The target is a DUF3291 domain-containing protein from Actinomycetes.

Target sequence: MPGPVDPLDGPVVVSVTELLADHRRDLPGVVLKGLRMRMGWYAMPGAVGLWLWSLPAKGIGGSISVWASEDDLQRFVGLPHHVDIMKRYGTRSTVRSTKWCADKFEPNLVIERARIWITGRPT

Starting binder sequence: NSKEILKKLEKLLELLEENEDDEEVNKKVIEELSKIINEMDDDDDDEEVVDLLFAIIASLFIRLNPKSPFLIYKHDGGDLFIFRIV

Modelled complex:
């Protein structure tokens, strides 16, 4: 799986997903399944960047993903590993997400906006 | 029960420490950890168990992605961890 693409590749779609686990013990499991995606070396068409995040003291965690197109994001959502995470934890958690488009991939700006959304400031 | 789970987790961490850079051991630990998590119930959800789970996962991440950047942000509700996998 390639790392970040050239910033001149044009617009990207950013998706941030938060899972608030009903029980804090589920959060390690979600993170572990996310790490297993890395281990499986899944081809992720259109993937520009993917991070996992957690705030263990609050029982929340999730992903920050960047895609070349909306279609690529939707393909990722449907991957078997991602579906397995949602089947295992979706009924035991509260999920929220946000999505935006950017003119180009700027990792620092992606992380900054995601971090602000995750922590609830300045909404 | 939490004591039994902690013993299992401590053995997995010891296995990792005894077998540096062994991919087969890392895979086995991931599989065994997945089994332990799947078998846990709500009564096993104490702070020490969760902390040890995260410690083992963090060790696995470092072993599997030694060059991946890893960010920590301090917040009122604890540390926010962000790490890149693609």
């Amino acid at each position: 799986m390639p790392g970040p693409v050239d910033p001149l590749d044009g617009p990207v779609v950013v998706s941030v997903t938060e899972l608030l686990a009903d029980h804090r013990r589920d959060l390690p499991g979600v993170v572990l399944k996310g790490l297993r995606m890395r281990m499986g070396w899944y081809a992720m068409p259109g993937a520009v960047g993917l991070w996992l995040w957690s705030l263990p003291a609050k029982g929340i965690g999730g992903s920050i993903s960047v895609w070349a197109s909306e279609d690529d994001l939707q393909r990722f959502v449907g991957l078997p590993h991602h579906v397995d995470i949602m089947k295992r934890y979706g009924t035991r958690s509260t999920v929220r997400s946000t999505k935006w488009c950017a003119d180009k991939f700027e990792p620092n700006l992606v992380i900054e906006r995601a971090r602000i959304w995750i922590t609830g400031r300045p909404t | 029960n939490s004591k039994e789970i902690l013993k299992k987790l401590e053995k997995l961490l010891e296995l990792l420490e005894e077998n540096e850079d062994d991919e087969e051991v890392n895979k086995k630990v991931i599989e065994e950890l997945s089994k332990i998590i799947n078998e846990m119930d709500d009564d096993d959800d104490d702070e020490e168990v969760v902390d040890l789970l995260f410690a083992i996962i963090a060790s696995l991440f470092i072993r599997l992605n030694p060059k991946s950047p890893f960010l920590i942000y301090k917040h009122d509700g604890g540390d926010l961890f962000i790490f890149r996998i693609v």

All structures and outcomes here are computed predictions, and none has been checked by experiment.

## Mutant 1

Problem: If L64F and D79E are the only changes to the starting binder, does predicted binding stay the same?

Solution: Yes, roughly, and neither is kept. In helix 3, F64 trades target L35 for R38 while still touching M39. Position 79 only grazes the target with either acid.

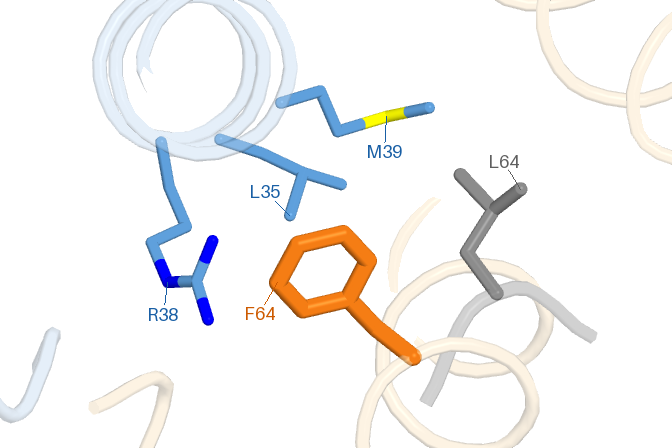
L64F beside target L35, R38 and M39, with the old side chain gray, the new one orange and target residues blue. Here and below, any dashes link polar atoms that lie close in one sampled model; a bond that most other predictions lack is treated as absent in the text.

## Mutant 2

Problem: Could you say whether F81Q with R84V favors binding?

Solution: No, the prediction is unfavorable. In strand 2, F81 pairs backbones with target S54 and packs against P56, while R84 rests on W51. The mutant cannot be placed reliably, so the cause is uncertain.

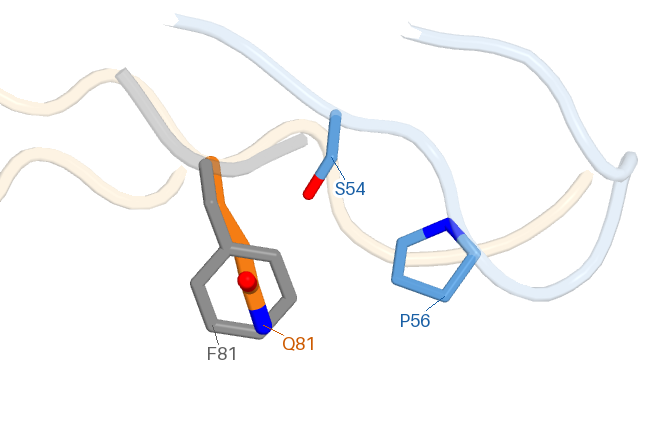
F81Q with target S54 and P56.

## Mutant 3

Problem: Judge E47D with L80R: does predicted binding drop?

Solution: Yes, sharply, and no dependable pose emerges. Binder E47 has no steady contact, but L80 lies against target W53, L55 and R115. Arginine may suit that greasy, positively charged patch poorly.

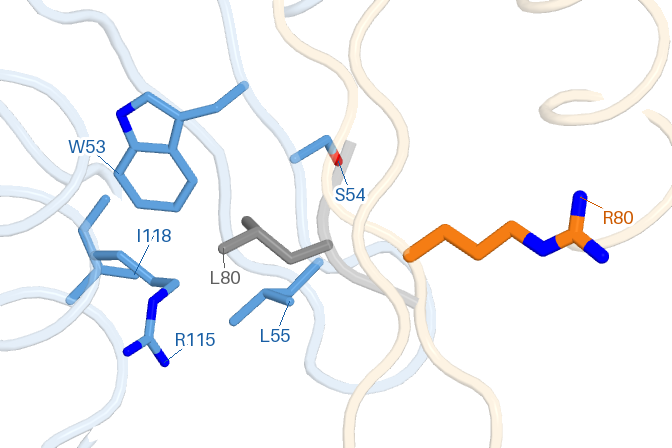
L80R near target W53, L55 and R115.

## Mutant 4

Problem: With only I30E and D43E, is binding expected to stay the same?

Solution: No, it is predicted to increase, and this becomes the best design so far. In helix 2, I30 packs against target R36 and M39, whereas E30 forms salt bridges with R36 and R38. Charge pairing is the likely reason, since loop position 43 makes no lasting contact.

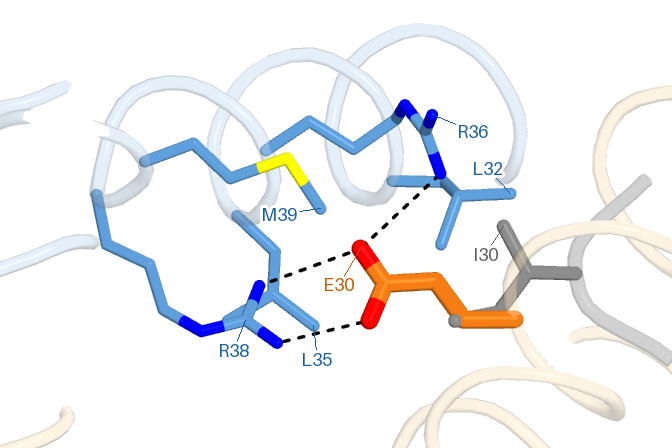
I30E near target R36, R38 and M39.

## Mutant 5

Problem: Are D41G, V50I and F83M favorable together?

Solution: They are neutral in the prediction and are not kept. G41 gains a backbone hydrogen bond to target R25, which I50 touches just as valine does. M83 preserves the strand pairing with target L52 and adds packing there.

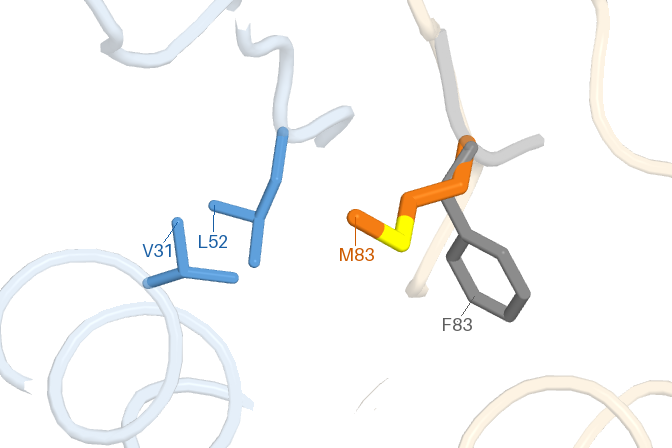
F83M with target V31 and L52.

## Mutant 6

Problem: Judge V50I, F61H and V86L: does predicted binding drop?

Solution: No, it climbs, and all three carry forward. Terminal V86 hardly reaches the target, but L86 packs against R38, W41, M44 and L50 and pairs backbones with L50. This better-anchored strand may outweigh H61 giving up most of phenylalanine's packing on target V31, L35 and L52. Binder I50 stays on R25.

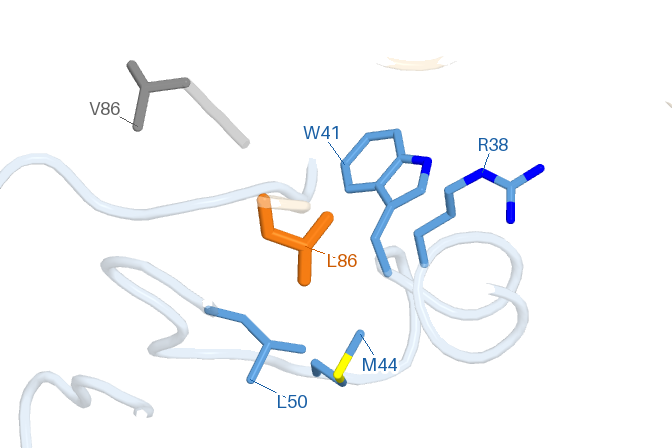
V86L among target R38, W41, M44 and L50, with the old binder laid onto the new pose.

## Mutant 7

Problem: If F54M and G77Y are added to the best design so far, does predicted binding hold?

Solution: No, it decreases. In helix 3, F54 covers target L27, P28 and P56, whereas M54 contacts P28 and V31. Loop residue Y77 gains packing on target L55 and K58, but the lost ring at 54 may matter more.

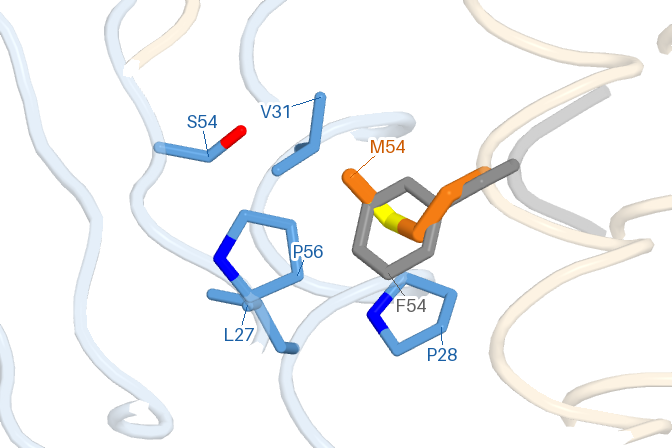
F54M near target L27, P28, V31 and P56.

## Mutant 8

Problem: Would you call I50S with F54L favorable?

Solution: No, it is predicted to be strongly unfavorable. S50 only brushes target R25, where isoleucine packs, and L54 keeps P28 and P56 but loses L27. Shrinking both side chains probably leaves helix 3 poorly seated.

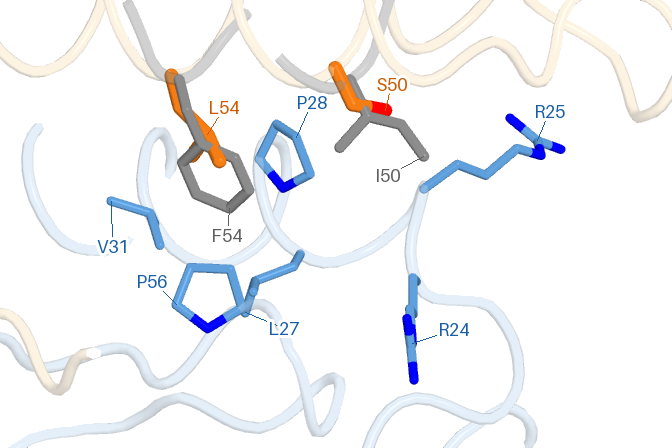
F54L and I50S near target R25, L27, P28 and P56.

## Mutant 9

Problem: Judge D42Y with R84Q: does modelled binding drop?

Solution: Yes, steeply. Loop residue 42 exchanges its salt bridge with target R92 for packing and a hydrogen bond at R25. Q84 still touches target W51 but lacks arginine's hydrogen bond to the V48 backbone. Either loss could be responsible.

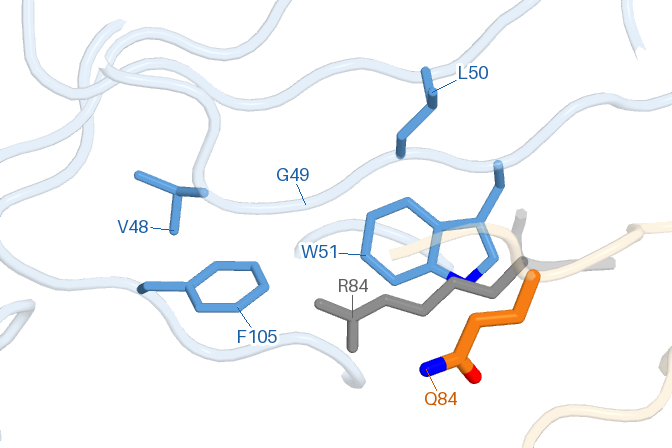
R84Q near target V48 and W51.

## Mutant 10

Problem: Do E31D, L80M and F81Y leave predicted binding unchanged?

Solution: No, it increases, making this the best design so far. D31 forms a salt bridge with target R36, which E31 scarcely touches. M80 keeps target L55 and I118 but leaves W53 and R115, and Y81 retains the contacts with S54 and P56. The new charge pair may help, though it is not tested alone.

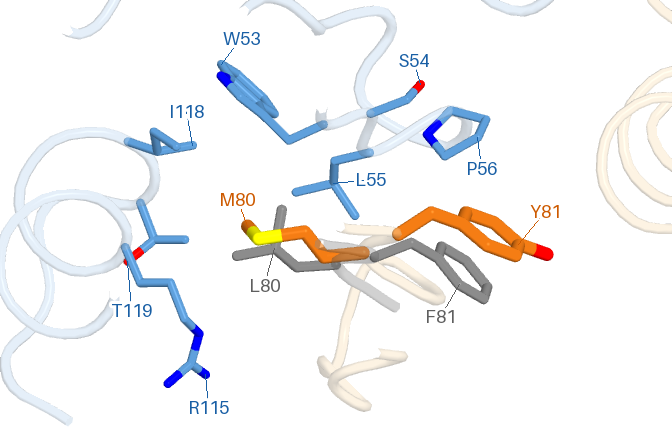
L80M and F81Y near target W53, S54, L55, P56 and I118.

## Mutant 11

Problem: Could you say whether E30Y, L33I and D41L are favorable?

Solution: No, the prediction is much worse. Y30 packs on target L32, giving up the salt bridges with R36 and R38, and binder D31 loses R36 too. I33 and L41 preserve their predecessors' contacts, which points to the missing acid at 30.

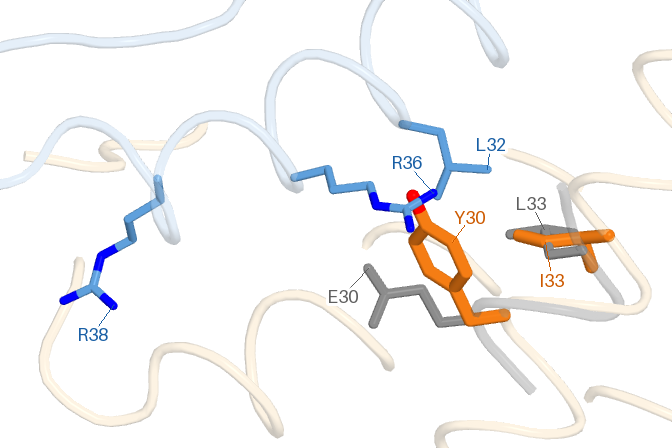
E30Y and L33I with target L32, R36 and R38.

## Mutant 12

Problem: Judge D42Y, G78E and R84E: does predicted binding fall?

Solution: Yes, by a wide margin. Y42 packs on target R25 but forfeits aspartate's salt bridges with R25 and R92 and its hydrogen bond to H23. E78 touches target A57, and E84 stays on W51. As in mutant 9, positions 42 and 84 change together, so their effects cannot be separated.

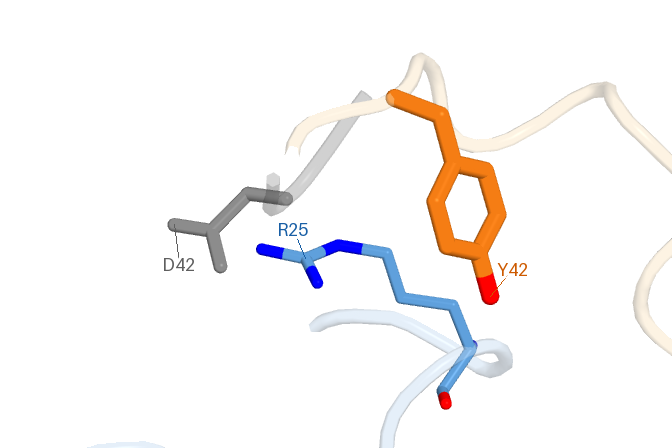
D42Y beside target R25, with the old binder laid onto the new pose.

## Mutant 13

Problem: If I57E, Y73D and D79Y are the only differences, does predicted binding stay level?

Solution: No, it decreases. Replacing I57, which rests on target P28, puts a charge against nonpolar P28 and V31, probably at a cost. In strand 1, D73 swaps packing on target I111 and R115 for a salt bridge with R115. Position 79 remains peripheral.

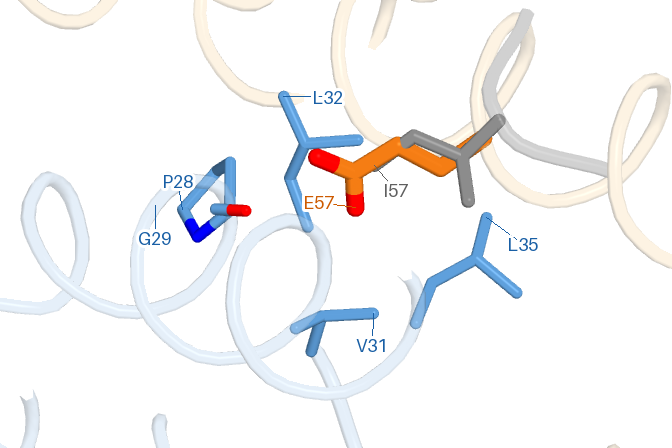
I57E near target P28, V31 and L32.

## Mutant 14

Problem: Is E47D with F54R a favorable pair?

Solution: No, it is expected to be very unfavorable. F54 spans target L27, P28, V31, S54 and P56, while R54 keeps only P56. Emptying this largely hydrophobic site likely outweighs the salt bridge D47 gains with target R24.

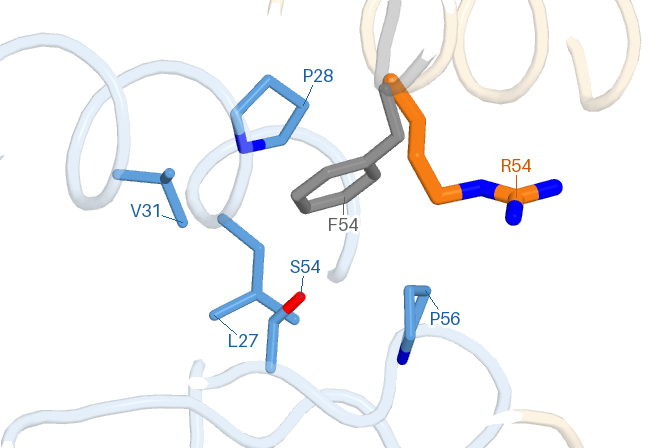
F54R among target L27, P28, V31, S54 and P56.

## Mutant 15

Problem: Judge S34E with D41G: does predicted binding drop?

Solution: No, it climbs, and both changes join the best design so far. S34 hydrogen-bonds to target R36, whereas the longer, charged E34 forms salt bridges with K33 and R36 and packs on L32. G41 keeps the backbone bond to target R25, so the acid seems the likelier contributor.

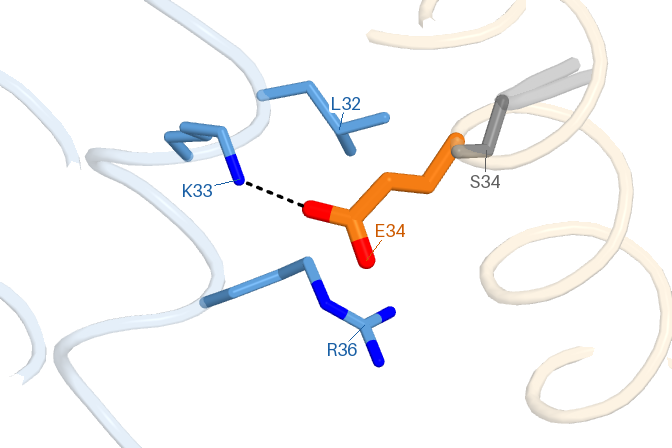
S34E with target L32, K33 and R36.

## Mutant 16

Problem: With only E47D and F54M, does computed binding remain the same?

Solution: No, it decreases. D47 retains the salt bridge with target R24, and M54 touches the same residues as F54, so these contacts do not explain the decline. Binder L33, E34 and I57 do lose their packing on target L32, perhaps through a shift of the helices.

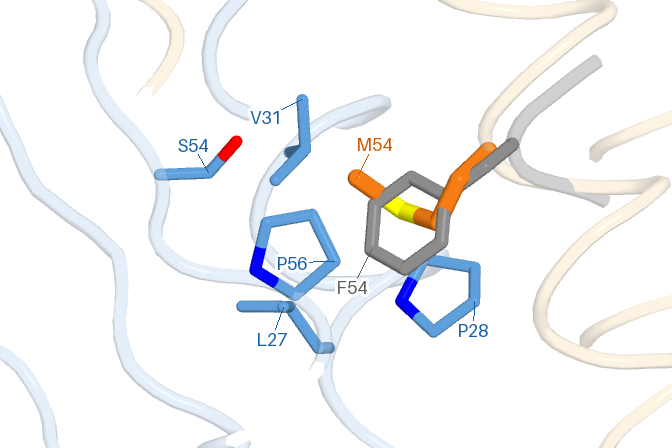
F54M near target L27, P28, V31 and P56.

## Mutant 17

Problem: Could you say whether E30Q, E34S and L53I favor binding?

Solution: No, predicted binding is far weaker. Q30 still packs on target R36, but neither it nor S34 can form the glutamates' salt bridges with K33, R36 and R38. I53 stays on target P28. Since glutamine is close to glutamate in shape, lost charge is the likely cause.

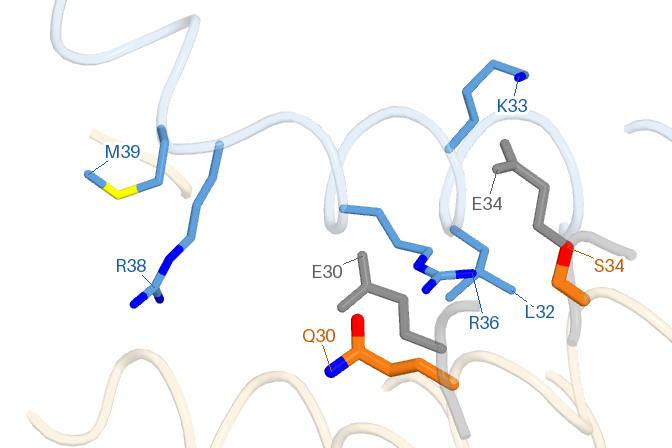
E30Q and E34S near target K33, R36 and R38.

## What the target wants

The best design overall is mutant 15, predicted to bind far better than the starting binder, with a confidently modelled interface.

Final binder sequence: NSKEILKKLEKLLELLEENEDDEEVNKKVEDELEKIINEMGDEDDDEEVIDLLFAIIASLHIRLNPKSPFLIYKHDGGDMYIFRIL

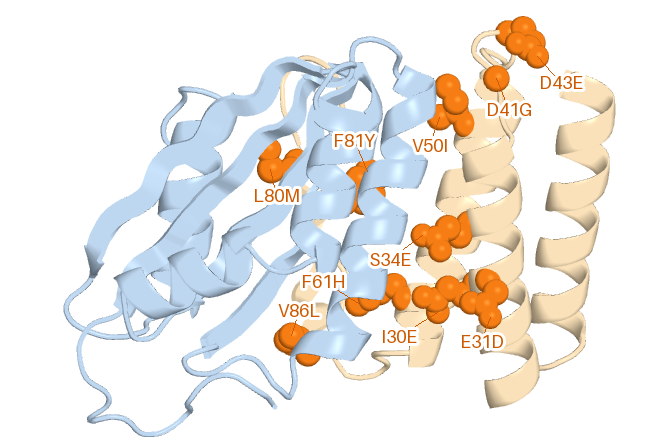
The final complex, with the target pale blue, the binder pale orange and side chains that differ from the start as orange spheres.

The predictions favor acids facing the target's basic residues: binder E30, D31 and E34 against K33, R36 and R38, and D42 against R25 and R92. They also favor hydrophobic side chains on helix 3, with I50 on target R24 and R25, and L53, F54 and I57 around P28. Every mutant that replaces F54 fares worse.

Strand 2 is favored as a backbone partner for target L50, L52 and S54. It carries a nonpolar residue at 80, an aromatic ring at 81, arginine at 84 over target W51, and leucine at 86 reaching W41.

The predictions argue against removing the acids at 30, 34 and 42, shrinking 50, or putting charge at 54, 57 or 80. Because every mutant combines changes, these preferences for individual positions remain inferences.